A nanobody against a Bacillaceae replicative DNA helicase

A helical isoleucine lies at the heart of the site considered here, on a replicative DNA helicase from Bacillaceae. Around it are other hydrophobic side chains, bordered by polar and acidic ones. All structures and binding effects described here are computed rather than measured, and may be mistaken.

Target sequence: MTSKLFNQEAEQAVLGAILVEGSLIHECTLLPMHFSPGSHQLIFQAMRGVGGSRQEVDIVSVTTKLGDLLGQVGGLNYLCDLADTVPTTANFTFYEGSI

Starting nanobody: EVQLVESGGGLVQPGGSLRLSCAASDYLFNIALMGWYRQAPGKGREFVAAILSSGNTIYADSVKGRFTISRDNSKNTVYLQMNSLRAEDTAVYYCAAVKSSDLGETYWGQGTQVTVSS

Structure prediction before any mutation:
Amino acid sequence: MTSKLFNQEAEQAVLGAILVEGSLIHECTLLPMHFSPGSHQLIFQAMRGVGGSRQEVDIVSVTTKLGDLLGQVGGLNYLCDLADTVPTTANFTFYEGSI
Amino acid sequence: EVQLVESGGGLVQPGGSLRLSCAASDYLFNIALMGWYRQAPGKGREFVAAILSSGNTIYADSVKGRFTISRDNSKNTVYLQMNSLRAEDTAVYYCAAVKSSDLGETYWGQGTQVTVSS
Repeated sequence: MTSKLFNQEAEQAVLGAILVEGSLIHECTLLPMHFSPGSHQLIFQAMRGVGGSRQEVDIVSVTTKLGDLLGQVGGLNYLCDLADTVPTTANFTFYEGSI
Repeated sequence: EVQLVESGGGLVQPGGSLRLSCAASDYLFNIALMGWYRQAPGKGREFVAAILSSGNTIYADSVKGRFTISRDNSKNTVYLQMNSLRAEDTAVYYCAAVKSSDLGETYWGQGTQVTVSS
């Protein structure tokens, strides 16, 4: 039970960190399947797609990459909430390792 | 189509302040997201801040606490208040918008120059 809650917080921290510092997508070793809920997998897939095209990963580029799928991941409000939960990107490797 | 016109750029000393404006050319009820980017010479375009139609805001880590994005819906205008400016903030600042009716497309302004120099 506790590990489920910790893993979700770690997933949110990873995604939020990438939204505020998009270069982290290139340092991330995770795959979409490492994320538990389908919504997090879709968000991460969009981030990889943007990064693979050498575009900056941010809330605008992720939103446009998701397109019609945006509602399935909780909308712009959820993406904004993810970005707001990350006090610093300095702990990115710790959160990545917890997934 | 949406045209975006930035204004408010200029030359300012380190530690100074500027306020940028971005006005949309037509009357848009459903802009899902508006934001600011910047591009310094020799660098790629960098995300700065965004504001959702809900009023929620997102900031790049490098500008948190110094920049404030806001929106005036009656004017279809978004503002970027830039305080405590540093030399590394020197760039062309671009406005971006995403319409709610077409989330797959980003509209861009032509940019406004901000130069932070003593």

Numbering is sequential along each chain, without antibody conventions. The central isoleucine, target Ile59, meets binder Leu33, Phe47 and Ile58, while binder Tyr37 and Ser54 hydrogen-bond to target Asp58 and Asn77, respectively. Every swap is in the binder, and each mutant is compared with the reference, the best design so far.

The first mutant, L52F/L103G, alters CDR2 Leu52, which rests on target Leu76, and CDR3 Leu103, which lies against target Gly67 and Leu70. As a result, predicted affinity falls sharply. No reliable pose emerges. The ring may crowd the interface, and glycine gives up a hydrophobic side chain, but their effects cannot be separated here.

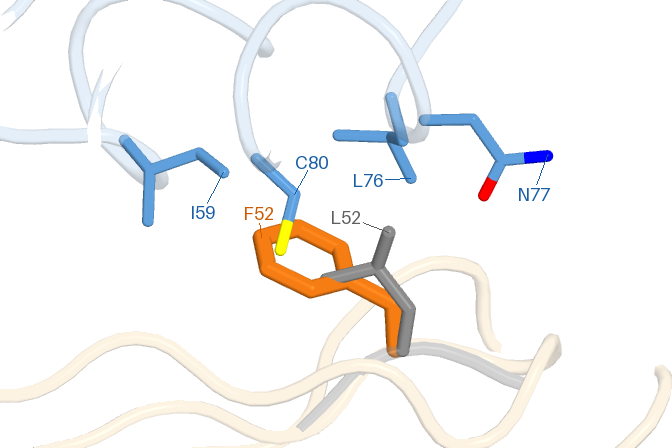
L52F laid onto the earlier pose near target Leu76, Asn77 and Cys80, with the old side chain gray, the new one orange and target residues blue. Here and below, any dashes link polar atoms that lie close in one sampled model; the description keeps to bonds found in a majority of the models.

I58Y replaces a CDR2 isoleucine nestled among target Ile59, Cys80 and Ala83. This mutant is a much weaker predicted binder. Its placement is uncertain, and a long, polar-tipped ring plausibly fits this hydrophobic patch poorly.

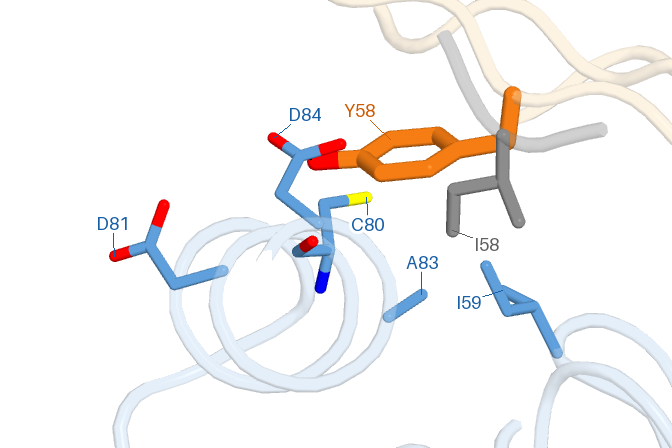
I58Y near target Ile59, Cys80 and Ala83.

N56S shortens a CDR2 residue that leans on target Cys80. Per the model, it probably leaves affinity about the same. Serine keeps the contact, suggesting that a small side chain suffices. The reference stays.

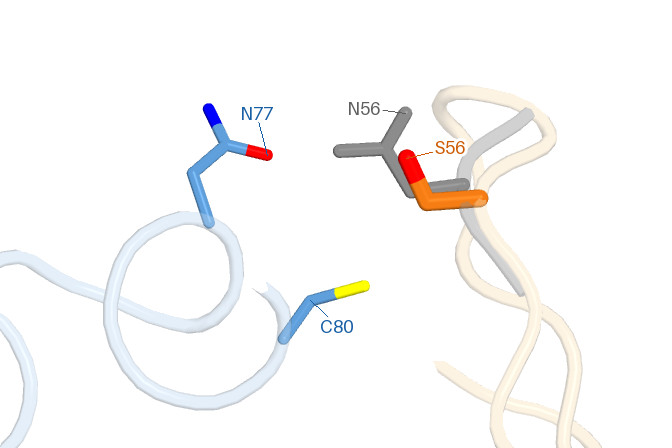
N56S beside target Asn77 and Cys80.

T106V changes a CDR3 threonine that only grazes target Val60 and Thr64. With this swap, predicted affinity increases, and the mutant becomes the reference. Valine settles against target Val60, probably because a methyl suits that nonpolar neighbour better than a hydroxyl. Elsewhere, binder Asn56 gains a hydrogen bond to target Asn77, and binder Ile58 reaches target Val20.

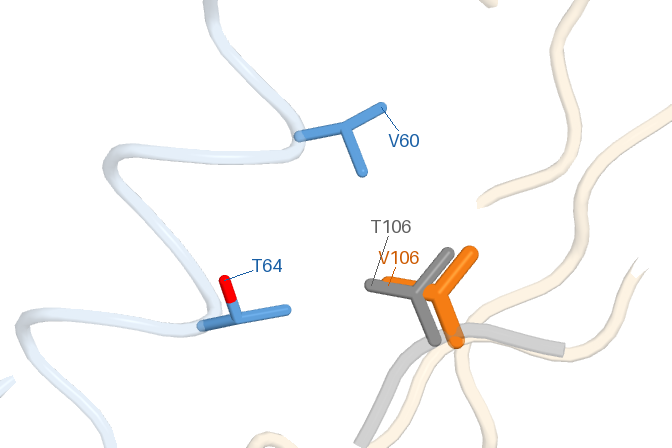
T106V beside target Val60 and Thr64.

V98R replaces a CDR3 valine now in light contact with target Val60 and Thr64. The swap is predicted to weaken binding greatly. No dependable pose remains, perhaps because a long, charged side chain finds neither room nor an acidic partner there.

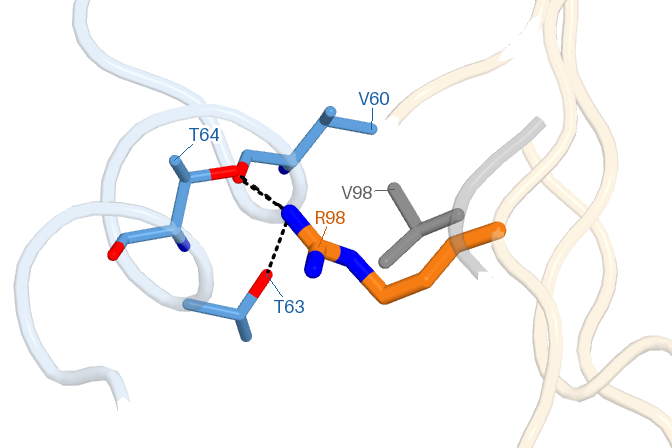
V98R near target Val60, Thr63 and Thr64.

S100E/G104R alters two CDR3 residues: Ser100 has no lasting target contact, and Gly104 skims target Thr64. As a result of the pair, predicted affinity rises greatly, and both swaps enter the reference. Glu100 still has no steady partner, Arg104 only brushes target Thr64 and Gly67, and binder Leu52 adds contact with target Asn77. These small changes do not explain the gain, and neither swap can be credited alone.

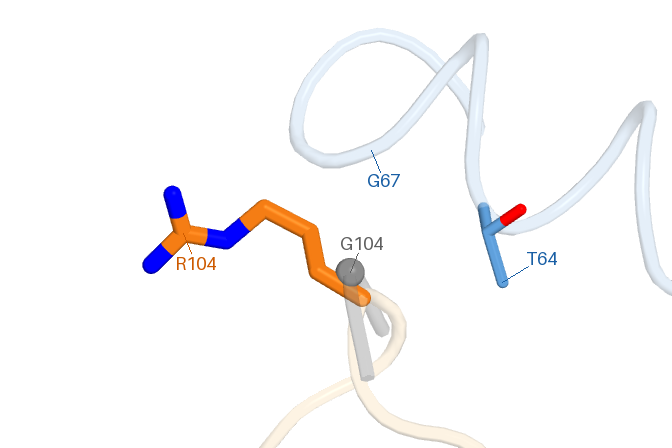
G104R near target Thr64 and Gly67.

L52F now comes alone, where the leucine touches target Leu76, Asn77 and Cys80. The mutant is a far weaker binder in the prediction. It has no trustworthy pose, so phenylalanine by itself is enough to disrupt the model, probably through its bulk.

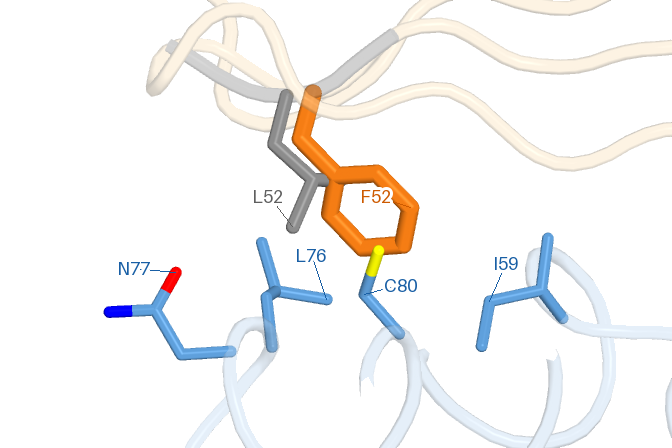
L52F near target Ile59, Leu76, Asn77 and Cys80.

L52I exchanges that same leucine for its isomer. Per the model, this probably boosts affinity, and the mutant becomes the reference. Isoleucine touches the same target residues, while binder Asp61 loses some packing on target Val20. The contacts offer no clear explanation, though branching nearer the backbone may fit the helix surface better.

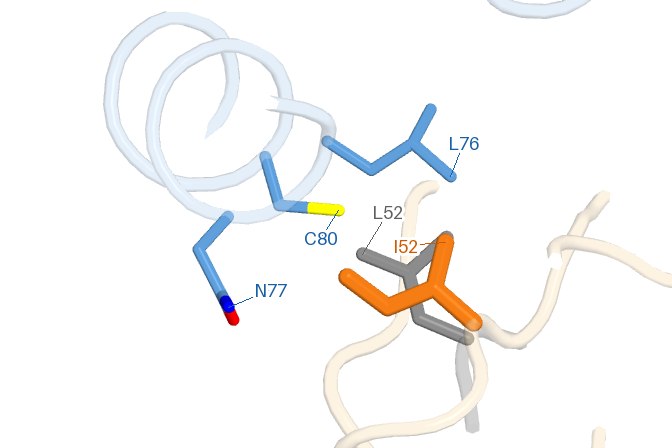
L52I against target Leu76, Asn77 and Cys80.

L33Y replaces the CDR1 leucine seated on target Ile59, Val60 and Leu76. Predicted affinity drops far below that of the reference. The mutant cannot be placed with confidence; a rigid ring bearing a hydroxyl is probably ill suited to this nonpolar centre.

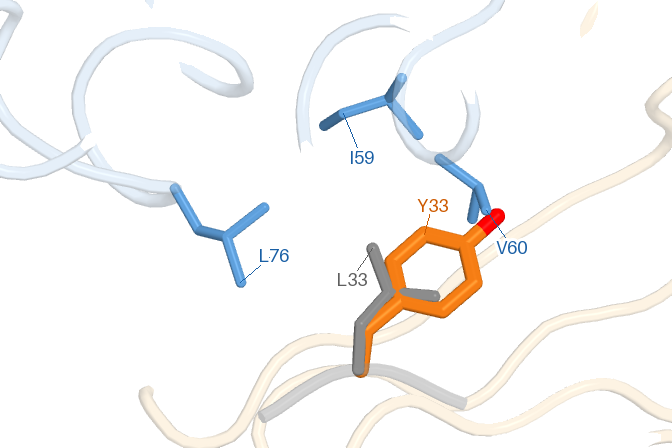
L33Y near target Ile59, Val60 and Leu76.

L33M puts methionine in the same seat. Binding is predicted to be essentially unchanged. Methionine keeps the leucine's partners and adds target Thr63, while binder Asp61 again packs against target Val20. A flexible hydrophobic chain apparently adapts where tyrosine cannot, but the reference keeps leucine.

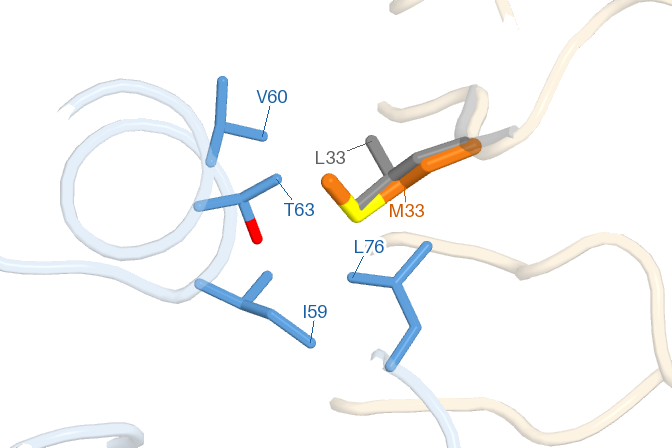
L33M among target Ile59, Val60, Thr63 and Leu76.

A50T/I58K alters CDR2 Ala50, which grazes target Ile59, and Ile58, which contacts target Val20, Ile59, Cys80 and Ala83. As a result, computed affinity decreases steeply. No convincing pose is found. Burying lysine's charge would be costly, though crowding by threonine may also contribute.

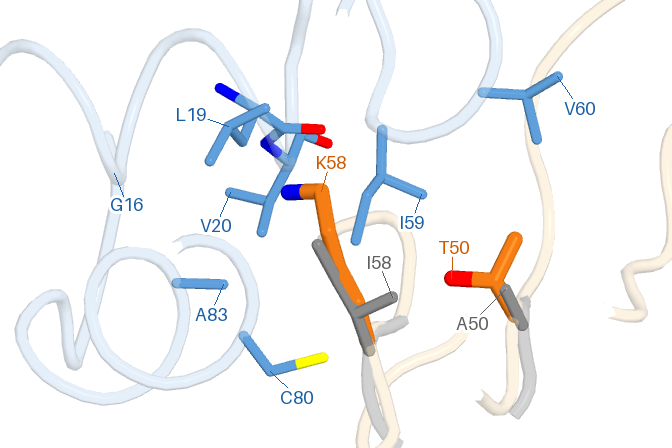
I58K and A50T laid onto the earlier pose near target Val20, Ile59, Cys80 and Ala83.

I52L/V106T restores the starting residues in place of Ile52, on target Leu76, Asn77 and Cys80, and Val106, on target Val60. This mutant is a weaker predicted binder. Leucine retains only target Leu76, and threonine still meets target Val60, with a more polar surface. The loss agrees with the earlier separate gains, without showing which matters more.

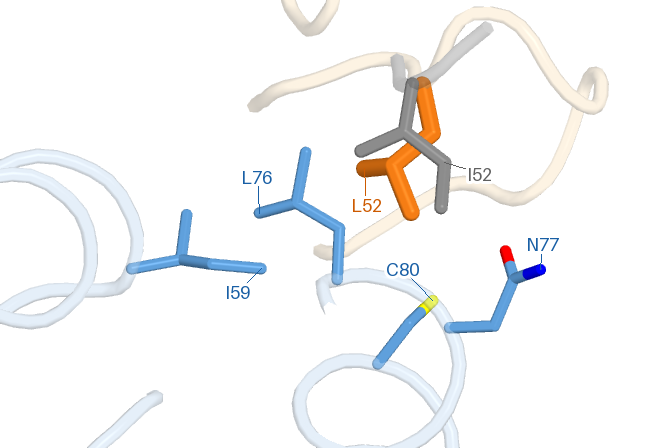
I52L near target Leu76, Asn77 and Cys80.

T57F enlarges a CDR2 residue in faint contact with target Cys80 and Asp84. Per the model, affinity probably changes little. The ring only skims target Cys80, suggesting that it lies mostly outside the interface. Binder Asn56 gains a hydrogen bond to target Asp81 and binder Ile58 reaches target Leu19, but the reference stands.

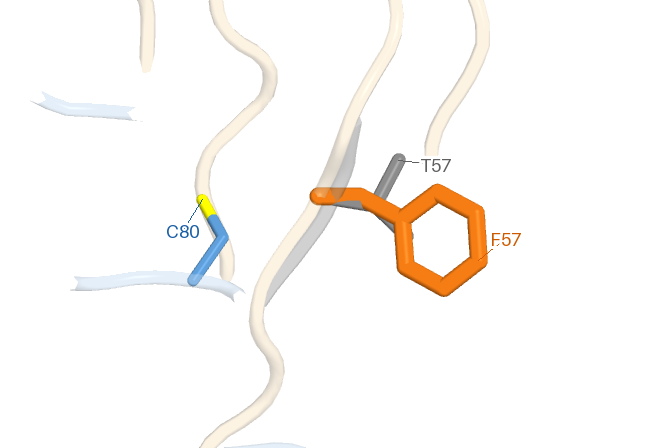
T57F beside target Cys80.

Y59L/R104Y changes CDR2 Tyr59, which brushes target Val20, and CDR3 Arg104, which brushes target Thr64 and Gly67. Predicted affinity roughly matches the reference, which is retained. Leu59 remains marginal, while Tyr104 lies against target Gly67 and Asp68 and hydrogen-bonds to the aspartate's side chain and backbone. Binder Ile58 trades target Cys80 for Leu19, and binder Asp61 packs against target Val20. Gains and losses may cancel, but arginine is evidently not indispensable.

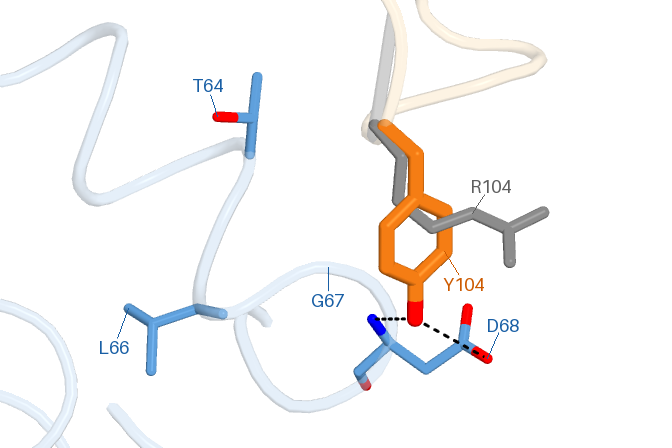
R104Y near target Thr64, Leu66, Gly67 and Asp68.

I58Y returns on the present reference, where the isoleucine touches target Val20, Ile59, Cys80 and Ala83. It is predicted to weaken binding severely. Tyrosine hydrogen-bonds to the backbone of target Leu19 and Val20 but leaves Cys80. Binder Asp61, although it packs against target Val20, loses its backbone hydrogen bond there and its bond and packing with target Thr89. The ring seems to make its own bonds at a neighbour's expense.

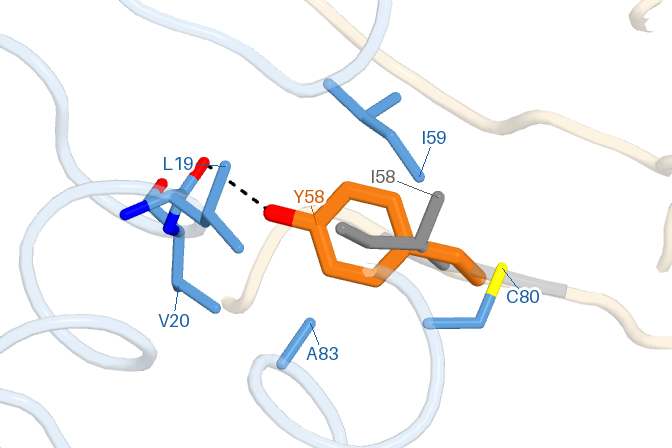
I58Y among target Leu19, Val20, Ile59, Cys80 and Ala83.

N56A removes the amide of a residue that now hydrogen-bonds to target Asn77 and leans on Cys80. After this swap, predicted affinity holds, and the reference is unchanged. Alanine keeps only the cysteine contact, so the bond probably contributes little, perhaps because water can replace it.

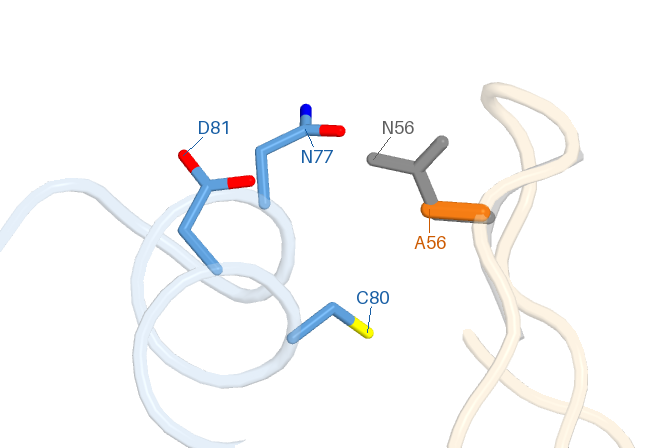
N56A near target Asn77, Cys80 and Asp81.

A32L/V106F enlarges CDR1 Ala32, which grazes target Leu76, and CDR3 Val106, which rests on target Val60. The mutant is a much weaker predicted binder. Leu32 presses on target Leu76 and Phe106 spans target Val60 and Thr64, while binder Ile58 loses target Cys80. Either larger side chain may push the nanobody out of register.

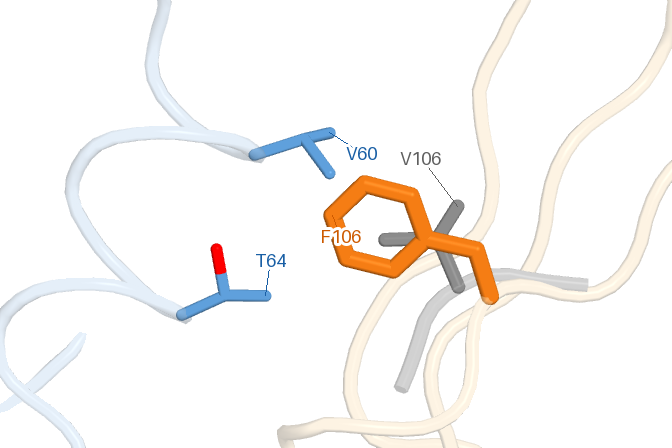
V106F beside target Val60 and Thr64.

The best design overall carries L52I/S100E/G104R/T106V and is predicted to bind far better than the starting nanobody, with a confidently modelled interface.

Final nanobody: EVQLVESGGGLVQPGGSLRLSCAASDYLFNIALMGWYRQAPGKGREFVAAIISSGNTIYADSVKGRFTISRDNSKNTVYLQMNSLRAEDTAVYYCAAVKESDLREVYWGQGTQVTVSS

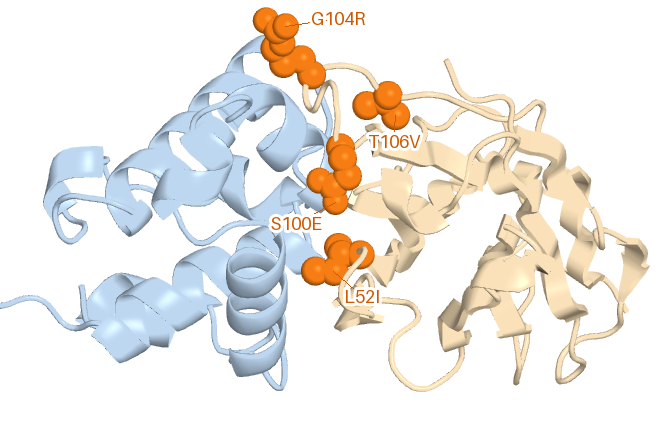
The final complex, with the target pale blue, the binder pale orange and side chains that differ from the start as orange spheres.

On this target, the predictions favor moderately sized, nonaromatic hydrophobic side chains at the core binder positions that were varied. These are leucine or methionine at 33, over target Ile59, Val60 and Leu76; isoleucine at 52, against target Leu76, Asn77 and Cys80; isoleucine at 58, among target Val20, Ile59, Cys80 and Ala83; and valine at 106, on target Val60. They also favor Glu100 and Arg104 as a pair, for unclear reasons. Binder Tyr37, Phe47, Ser54 and Asp61 supply further contacts but were never varied, whereas positions 56 and 57 tolerate the changes tried.

The predictions disfavor tyrosine at binder positions 33 and 58, phenylalanine at 52 and arginine at 98, along with the pairs A50T/I58K and A32L/V106F. Close fit appears to matter more here than added bulk or extra hydrogen bonds.